User: A tryptophan sits in a loop, with methionines close by, at a site on the Klebsiella copper binding protein CusF. What does a 92-residue minibinder need here?

Target: MNRQDDTVTTYSANGVIKTWRDNSVSIAHSPVAQLNWPAMTMNFALDDYQGEKLAAGQQVNFTFRQTDSGYALVSITAQ

Starting binder: SELEKKYKGLGDKIEEAAERAFDYLAEKGIPVEETMKATAKNFAPFVRKGNMDFEDNEKELDEFAEVIEKYGDDPEELAKRFLKVLKKIINQ

Predicted starting complex, target first:
Amino acid sequence: MNRQDDTVTTYSANGVIKTWRDNSVSIAHSPVAQLNWPAMTMNFALDDYQGEKLAAGQQVNFTFRQTDSGYALVSITAQ
Amino acid sequence: SELEKKYKGLGDKIEEAAERAFDYLAEKGIPVEETMKATAKNFAPFVRKGNMDFEDNEKELDEFAEVIEKYGDDPEELAKRFLKVLKKIINQ
């Protein structure tokens, strides 16, 4: 049984990568209904992300979590 | 950054404007969708903490700033104009 929801709540979203920076990625994402977010471009910290960098312009599915200062990318894959 | 300096304090102004706009509408018995309220409530801390990409959202941020500056002393116009910006964001 997956225990991720018992320890850390993560959210799923999709969007287009705008800018991949050293410590954050900017994604123009579709609405995130679970959080009542409209479509918008948000910054996601890379502190928890250990995968490879993806290119600006790529359509992606991704997951993220809330942090004290904002939001952090957990996983991301090209569509 | 230049954009962070440009929008310093705007998050607080958005929060105050949203409160005033929604209070006005409540006083007039005009219902506001929960999505609209949630968007406004989310946007203020996004700006305050820099969670949104200011470069990519510059148009929307400038529209909020303009509405607040021009209509902040007019509750009816503030409510109408503030909601117009929110609807635009929600529908994009």

Expert: We can compare mutations one candidate at a time. All structures and outcomes are computer predictions of the interface, not measurements.

User: What do the binder mutations A17L and I89Y do?

Expert: The candidate ranks far worse than the start. Binder position 17 stays off the target. Y89 keeps isoleucine's contact with target P38 and reaches M40, while binder F43 loses M40 and binder M52 loses its backbone hydrogen bond to target N43. The ring may crowd its neighbours, though neither mutation is isolated.

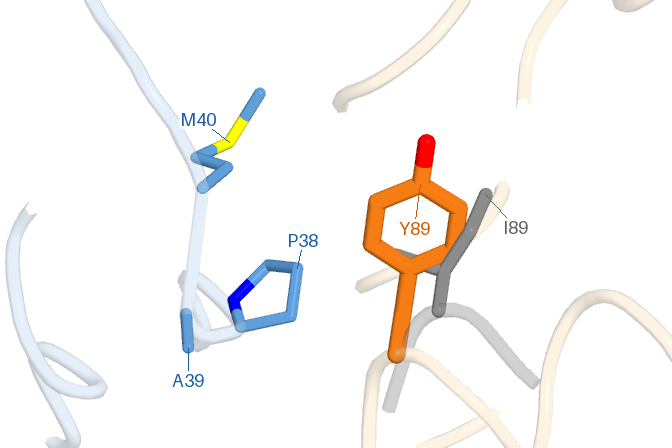
Binder I89Y beside target P38, A39 and M40, with the old side chain gray, the new one orange and target residues blue. Throughout, dashed lines are the polar contacts of just the one model drawn; the discussion ignores those that don't recur across predictions.

User: And F46Y?

Expert: Predicted binding is far weaker. Binder F46 nestles among target W37, M40, M42 and Y71, whereas the tyrosine version cannot be placed reliably. This largely nonpolar patch may have no room for a hydroxyl.

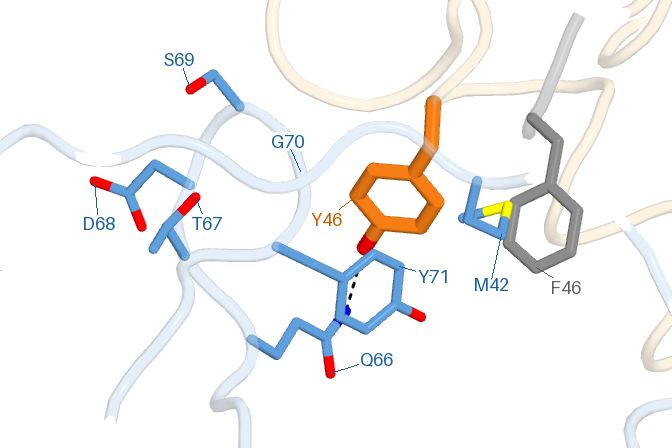
Binder F46Y with target M42, S69, G70 and Y71.

User: What about T39Q, F46Q and E60K together?

Expert: That ranks worse. Q46 keeps the target methionines but loses W37 and Y71. Q39 still meets target P38, and K60 grazes A39. Lost aromatic packing is one possible cause.

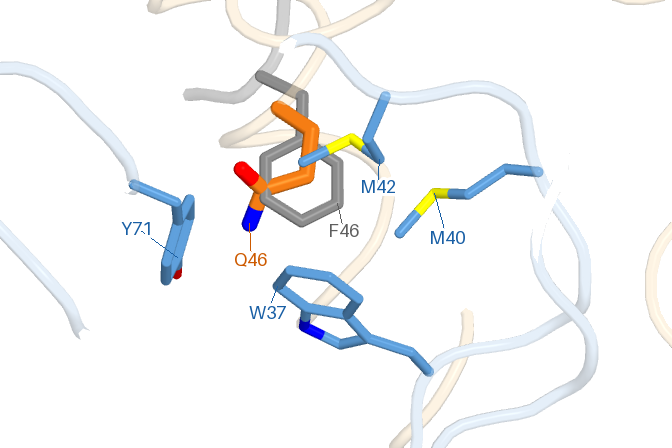
Binder F46Q with target W37, M40, M42 and Y71.

User: How do E33D, M52I and D56E fare?

Expert: The modelled interface improves, making this the best design so far. I52 gives up target M40 but keeps the backbone bond to N43. E56 lies against target K18 and T41 without aspartate's salt bridge, and position 33 stays clear. Elsewhere, binder E55 pairs with target R21 and binder I90 meets P38, perhaps offsetting contacts lost by binder N42 and F43. No single mutation can take the credit.

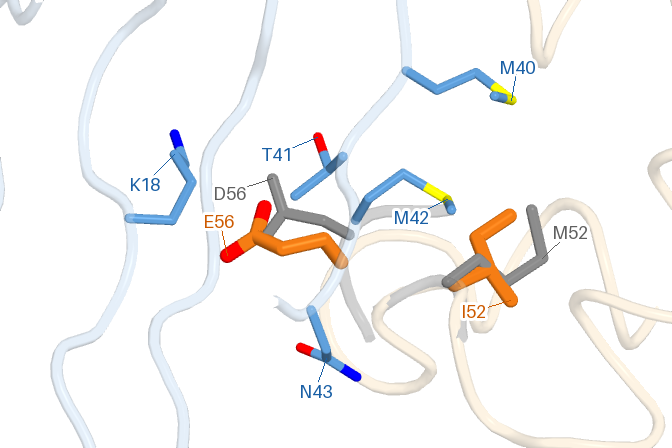
Binder M52I and D56E with target K18, M40, T41 and N43.

User: From there, F46N, K49L and D53N?

Expert: The ranking is about level, so these are not kept. N46 touches only target M42, and L49 loses a faint contact with D68 and S69. Neutral N53 forfeits the salt bridge to target R21 but hydrogen-bonds to N43. Renewed contacts from binder N42 and F43 may compensate.

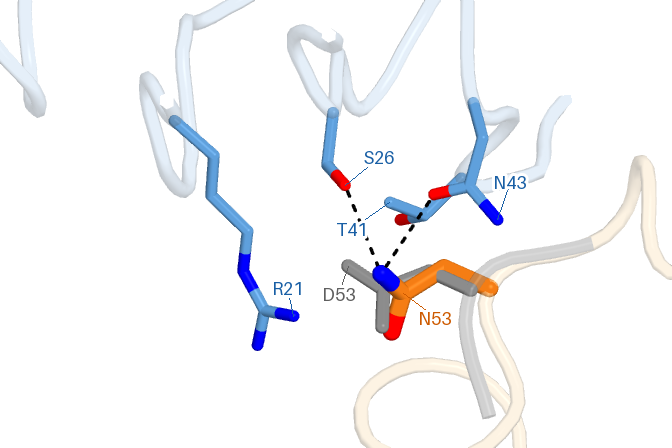
Binder D53N with target R21, S26, T41 and N43.

User: What about E34A with I90F?

Expert: The modelled interface deteriorates. A34 loses a light touch on target N36, and F90 only skims P38, where isoleucine rests firmly. Binder E55 also loses its salt bridge. The ring may fit the proline poorly, but either mutation could be responsible.

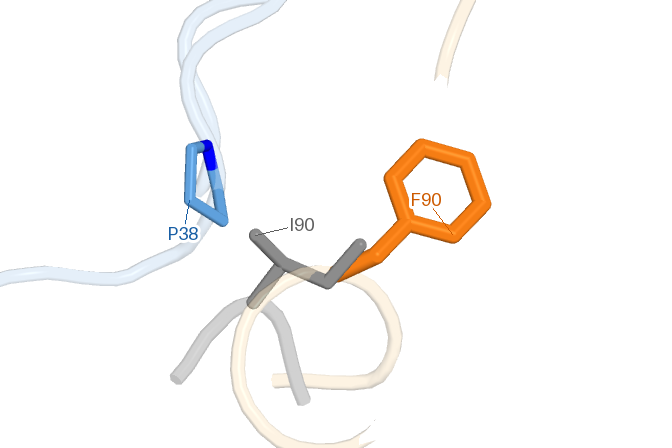
Binder I90F near target P38, with the old binder laid onto the new pose.

User: And E60K alone?

Expert: Predicted binding is stronger, and E60K joins the best design so far. Neither side chain touches the target steadily, so the charge reversal presumably acts indirectly. Binder N42 regains hydrogen bonds to the backbone of target L35 and N36, binder I89 replaces I90 against P38, and binder E55 releases R21.

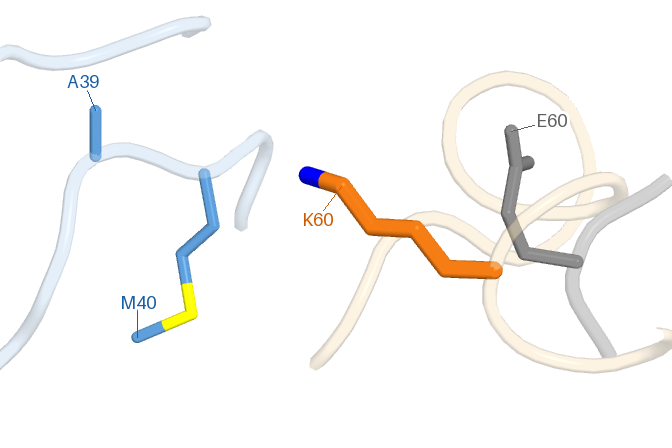
Binder E60K with target A39 and M40.

User: What does T39Q do by itself?

Expert: It ranks far worse. Glutamine keeps threonine's contact with target P38 and adds N36, and binder F43 gains M40, but binder G50 loses its backbone bond to target N43. These shifts hardly explain so large a drop.

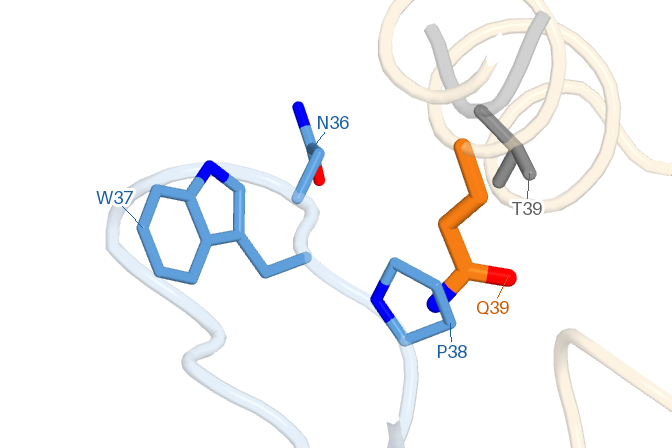
Binder T39Q with target N36, W37 and P38.

User: How about A38Y, N42Q and N51T?

Expert: The modelled interface deteriorates sharply. Y38 adds contact with target L35, but Q42 trades the bonds to the L35 and N36 backbone for one to W37. T51 keeps its backbone pairing with target N43 and loses the bond to S69. The asparagines may have just the reach these backbone groups require.

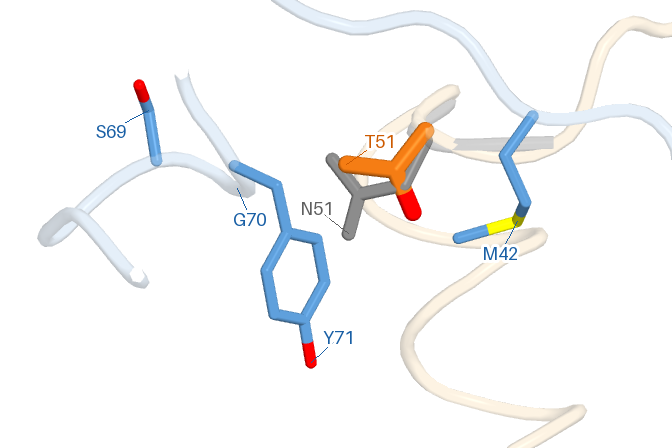
Binder N51T with target M42, S69, G70 and Y71.

User: And F46Q on its own?

Expert: Predicted binding weakens. Glutamine again holds target M40 and M42 while losing W37 and Y71, and binder A38, N42 and G50 shed contacts too. A flexible, polar amide probably cannot span this patch as a phenyl ring does.

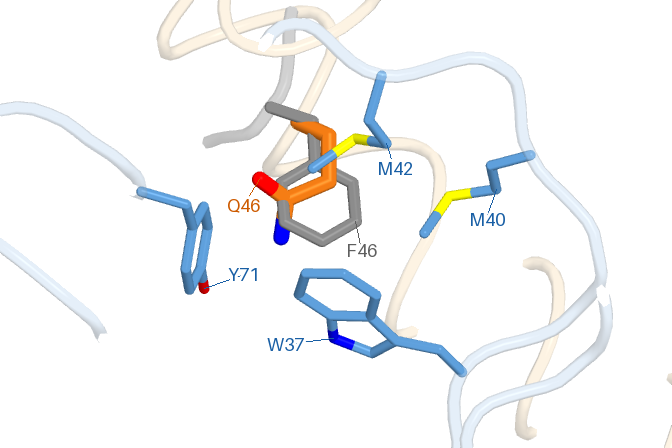
Binder F46Q among target W37, M40, M42 and Y71.

User: What if T39Q accompanies F46Q?

Expert: The pair ranks far worse. Q39 stays on target P38, Q46 misses the aromatic residues, and binder G50 and N51 lose hydrogen bonds to target N43 and S69, respectively. Neither mutation rescues the other.

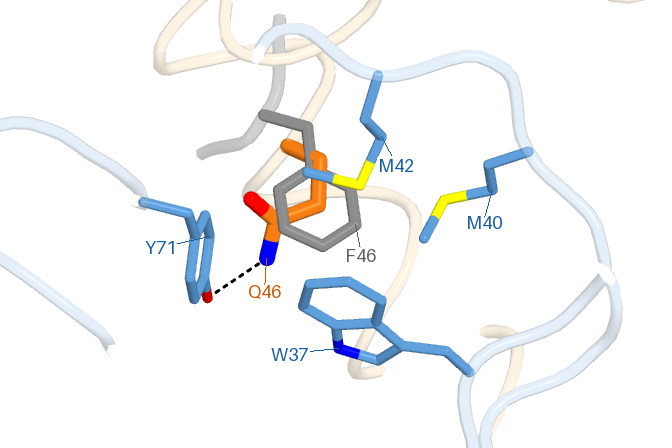
Binder F46Q beside target W37, M40, M42 and Y71.

User: What happens with E56F, N57Y and E58P?

Expert: Predicted binding is much weaker, and no dependable arrangement emerges. Beforehand, E56 rests against target K18 and T41, N57 hydrogen-bonds to the T41 backbone, and E58 has no lasting contact. Bulky rings may disrupt that fit, or proline may distort the helix.

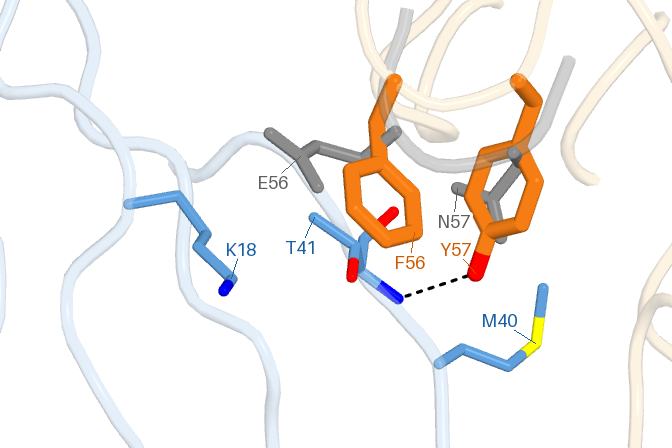
Binder E56F and N57Y with target K18, M40 and T41.

User: And T39Y?

Expert: This candidate ranks worse. Tyrosine extends from target P38 to N36 and W37, while binder I89 loses P38. The broader contact may come at the cost of a shifted fit.

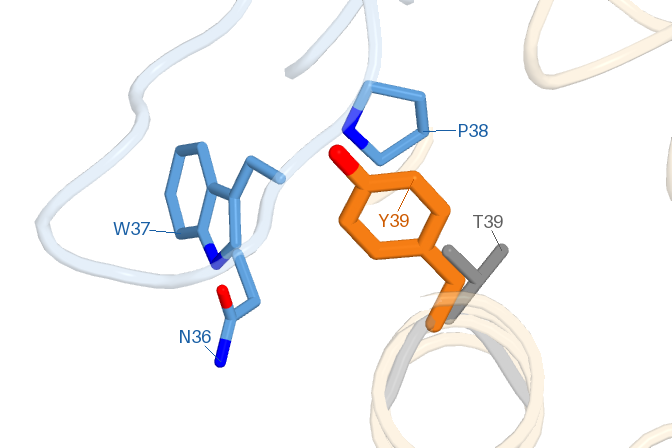
Binder T39Y with target N36, W37 and P38.

User: What of N42S, N51G and I52V?

Expert: They rank far worse, leaving the binder's placement uncertain. Beforehand, N42 bonds to target L35 and N36, N51 to N43 and S69, and I52 leans on M42 while bonding to N43. Shortening them together may remove support, with glycine loosening the binder's loop.

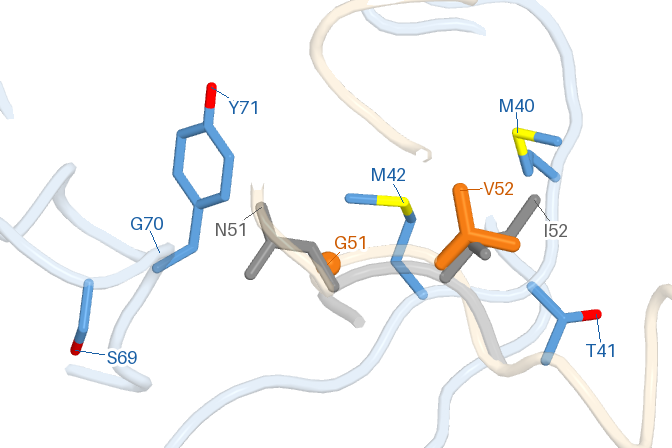
Binder N51G and I52V with target M40, M42, S69 and Y71.

User: How does T39Q fare with P45R?

Expert: The modelled interface improves, and both enter the best design so far. Q39 adds target N36 to P38, and R45 brushes Y71, where proline has no steady contact. Binder N42 gains target W37 and binder F43 gains P38 and M40, though binder G50, N51 and I89 lose contacts. Since T39Q alone ranks far worse on the same design, P45R makes the difference here. Removing a helical proline may let its neighbours settle, but P45R is untested alone.

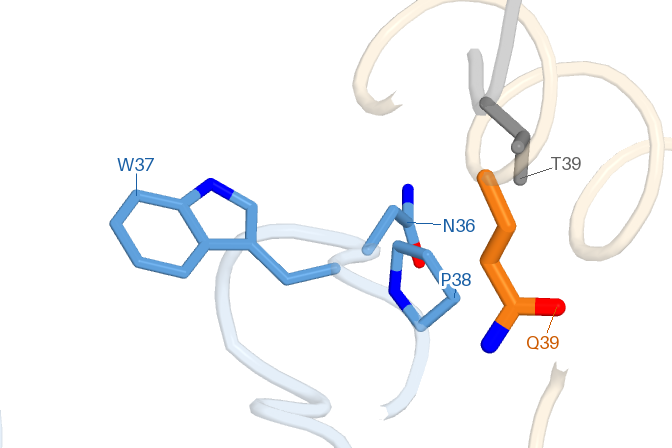
Binder T39Q beside target N36, W37 and P38.

User: And N42S with F46P?

Expert: Predicted binding is weaker. S42 preserves the bonds to the target's L35 and N36 backbone, but P46 keeps only M40 and M42, losing W37 and Y71. The missing aromatic ring and a proline within the helix are plausible causes, though serine may contribute.

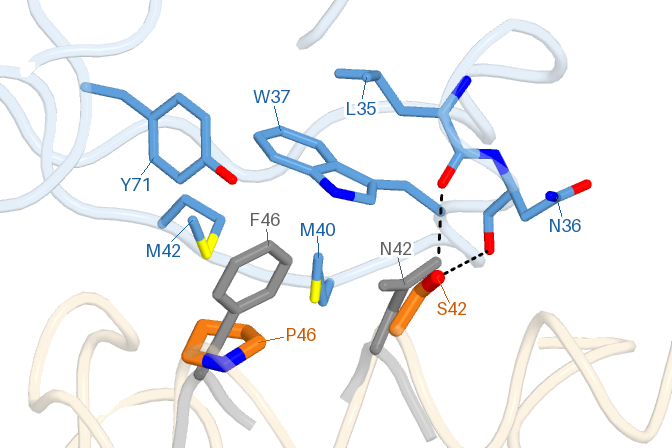
Binder N42S and F46P with target L35, N36, W37, M40, M42 and Y71.

User: Which design is best overall?

Expert: The one carrying E33D, T39Q, P45R, M52I, D56E and E60K. It ranks far better than the start, with a confidently predicted interface.

Final binder: SELEKKYKGLGDKIEEAAERAFDYLAEKGIPVDETMKAQAKNFARFVRKGNIDFEENEKKLDEFAEVIEKYGDDPEELAKRFLKVLKKIINQ

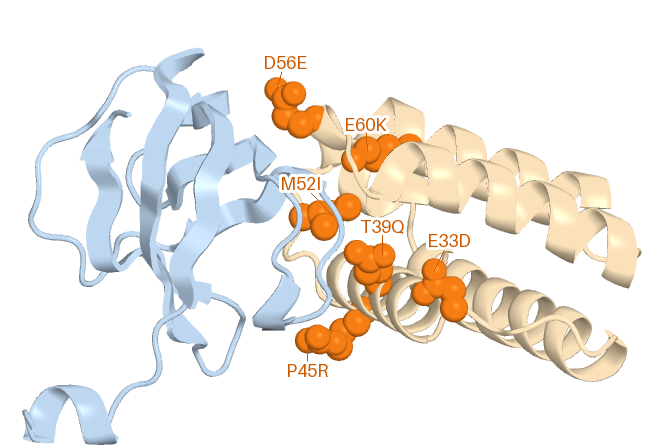
The final complex, with the target pale blue, the binder pale orange and side chains that differ from the start as orange spheres.

User: So what does this target want?

Expert: The predictions favor phenylalanine at binder position 46, spanning target W37, M40, M42 and Y71. Tyrosine or glutamine alone ranks lower there, and asparagine breaks even in a candidate with other mutations. On the same helix, small A38, Q39 and nonpolar F43 cover the target loop from N36 to M40, while binder N42 offers a short polar side chain to the L35 and N36 backbone. Q39 is favored only alongside P45R.

The favored design also pairs the backbone of binder N51, I52 and D53 with the target strand at T41 and N43. The N51 amide reaches target S69, and acidic D53 meets R21 and S26. Binder E56 and N57 supply polar side chains at target T41, while basic K60 and aliphatic I90 end up against target A39 and P38, respectively.

The predictions discourage tyrosine at binder position 39. Judging only from combined mutations, they also disfavor new aromatic rings around the rim, new prolines in the contacting helices, and replacing binder N42 and N51 together.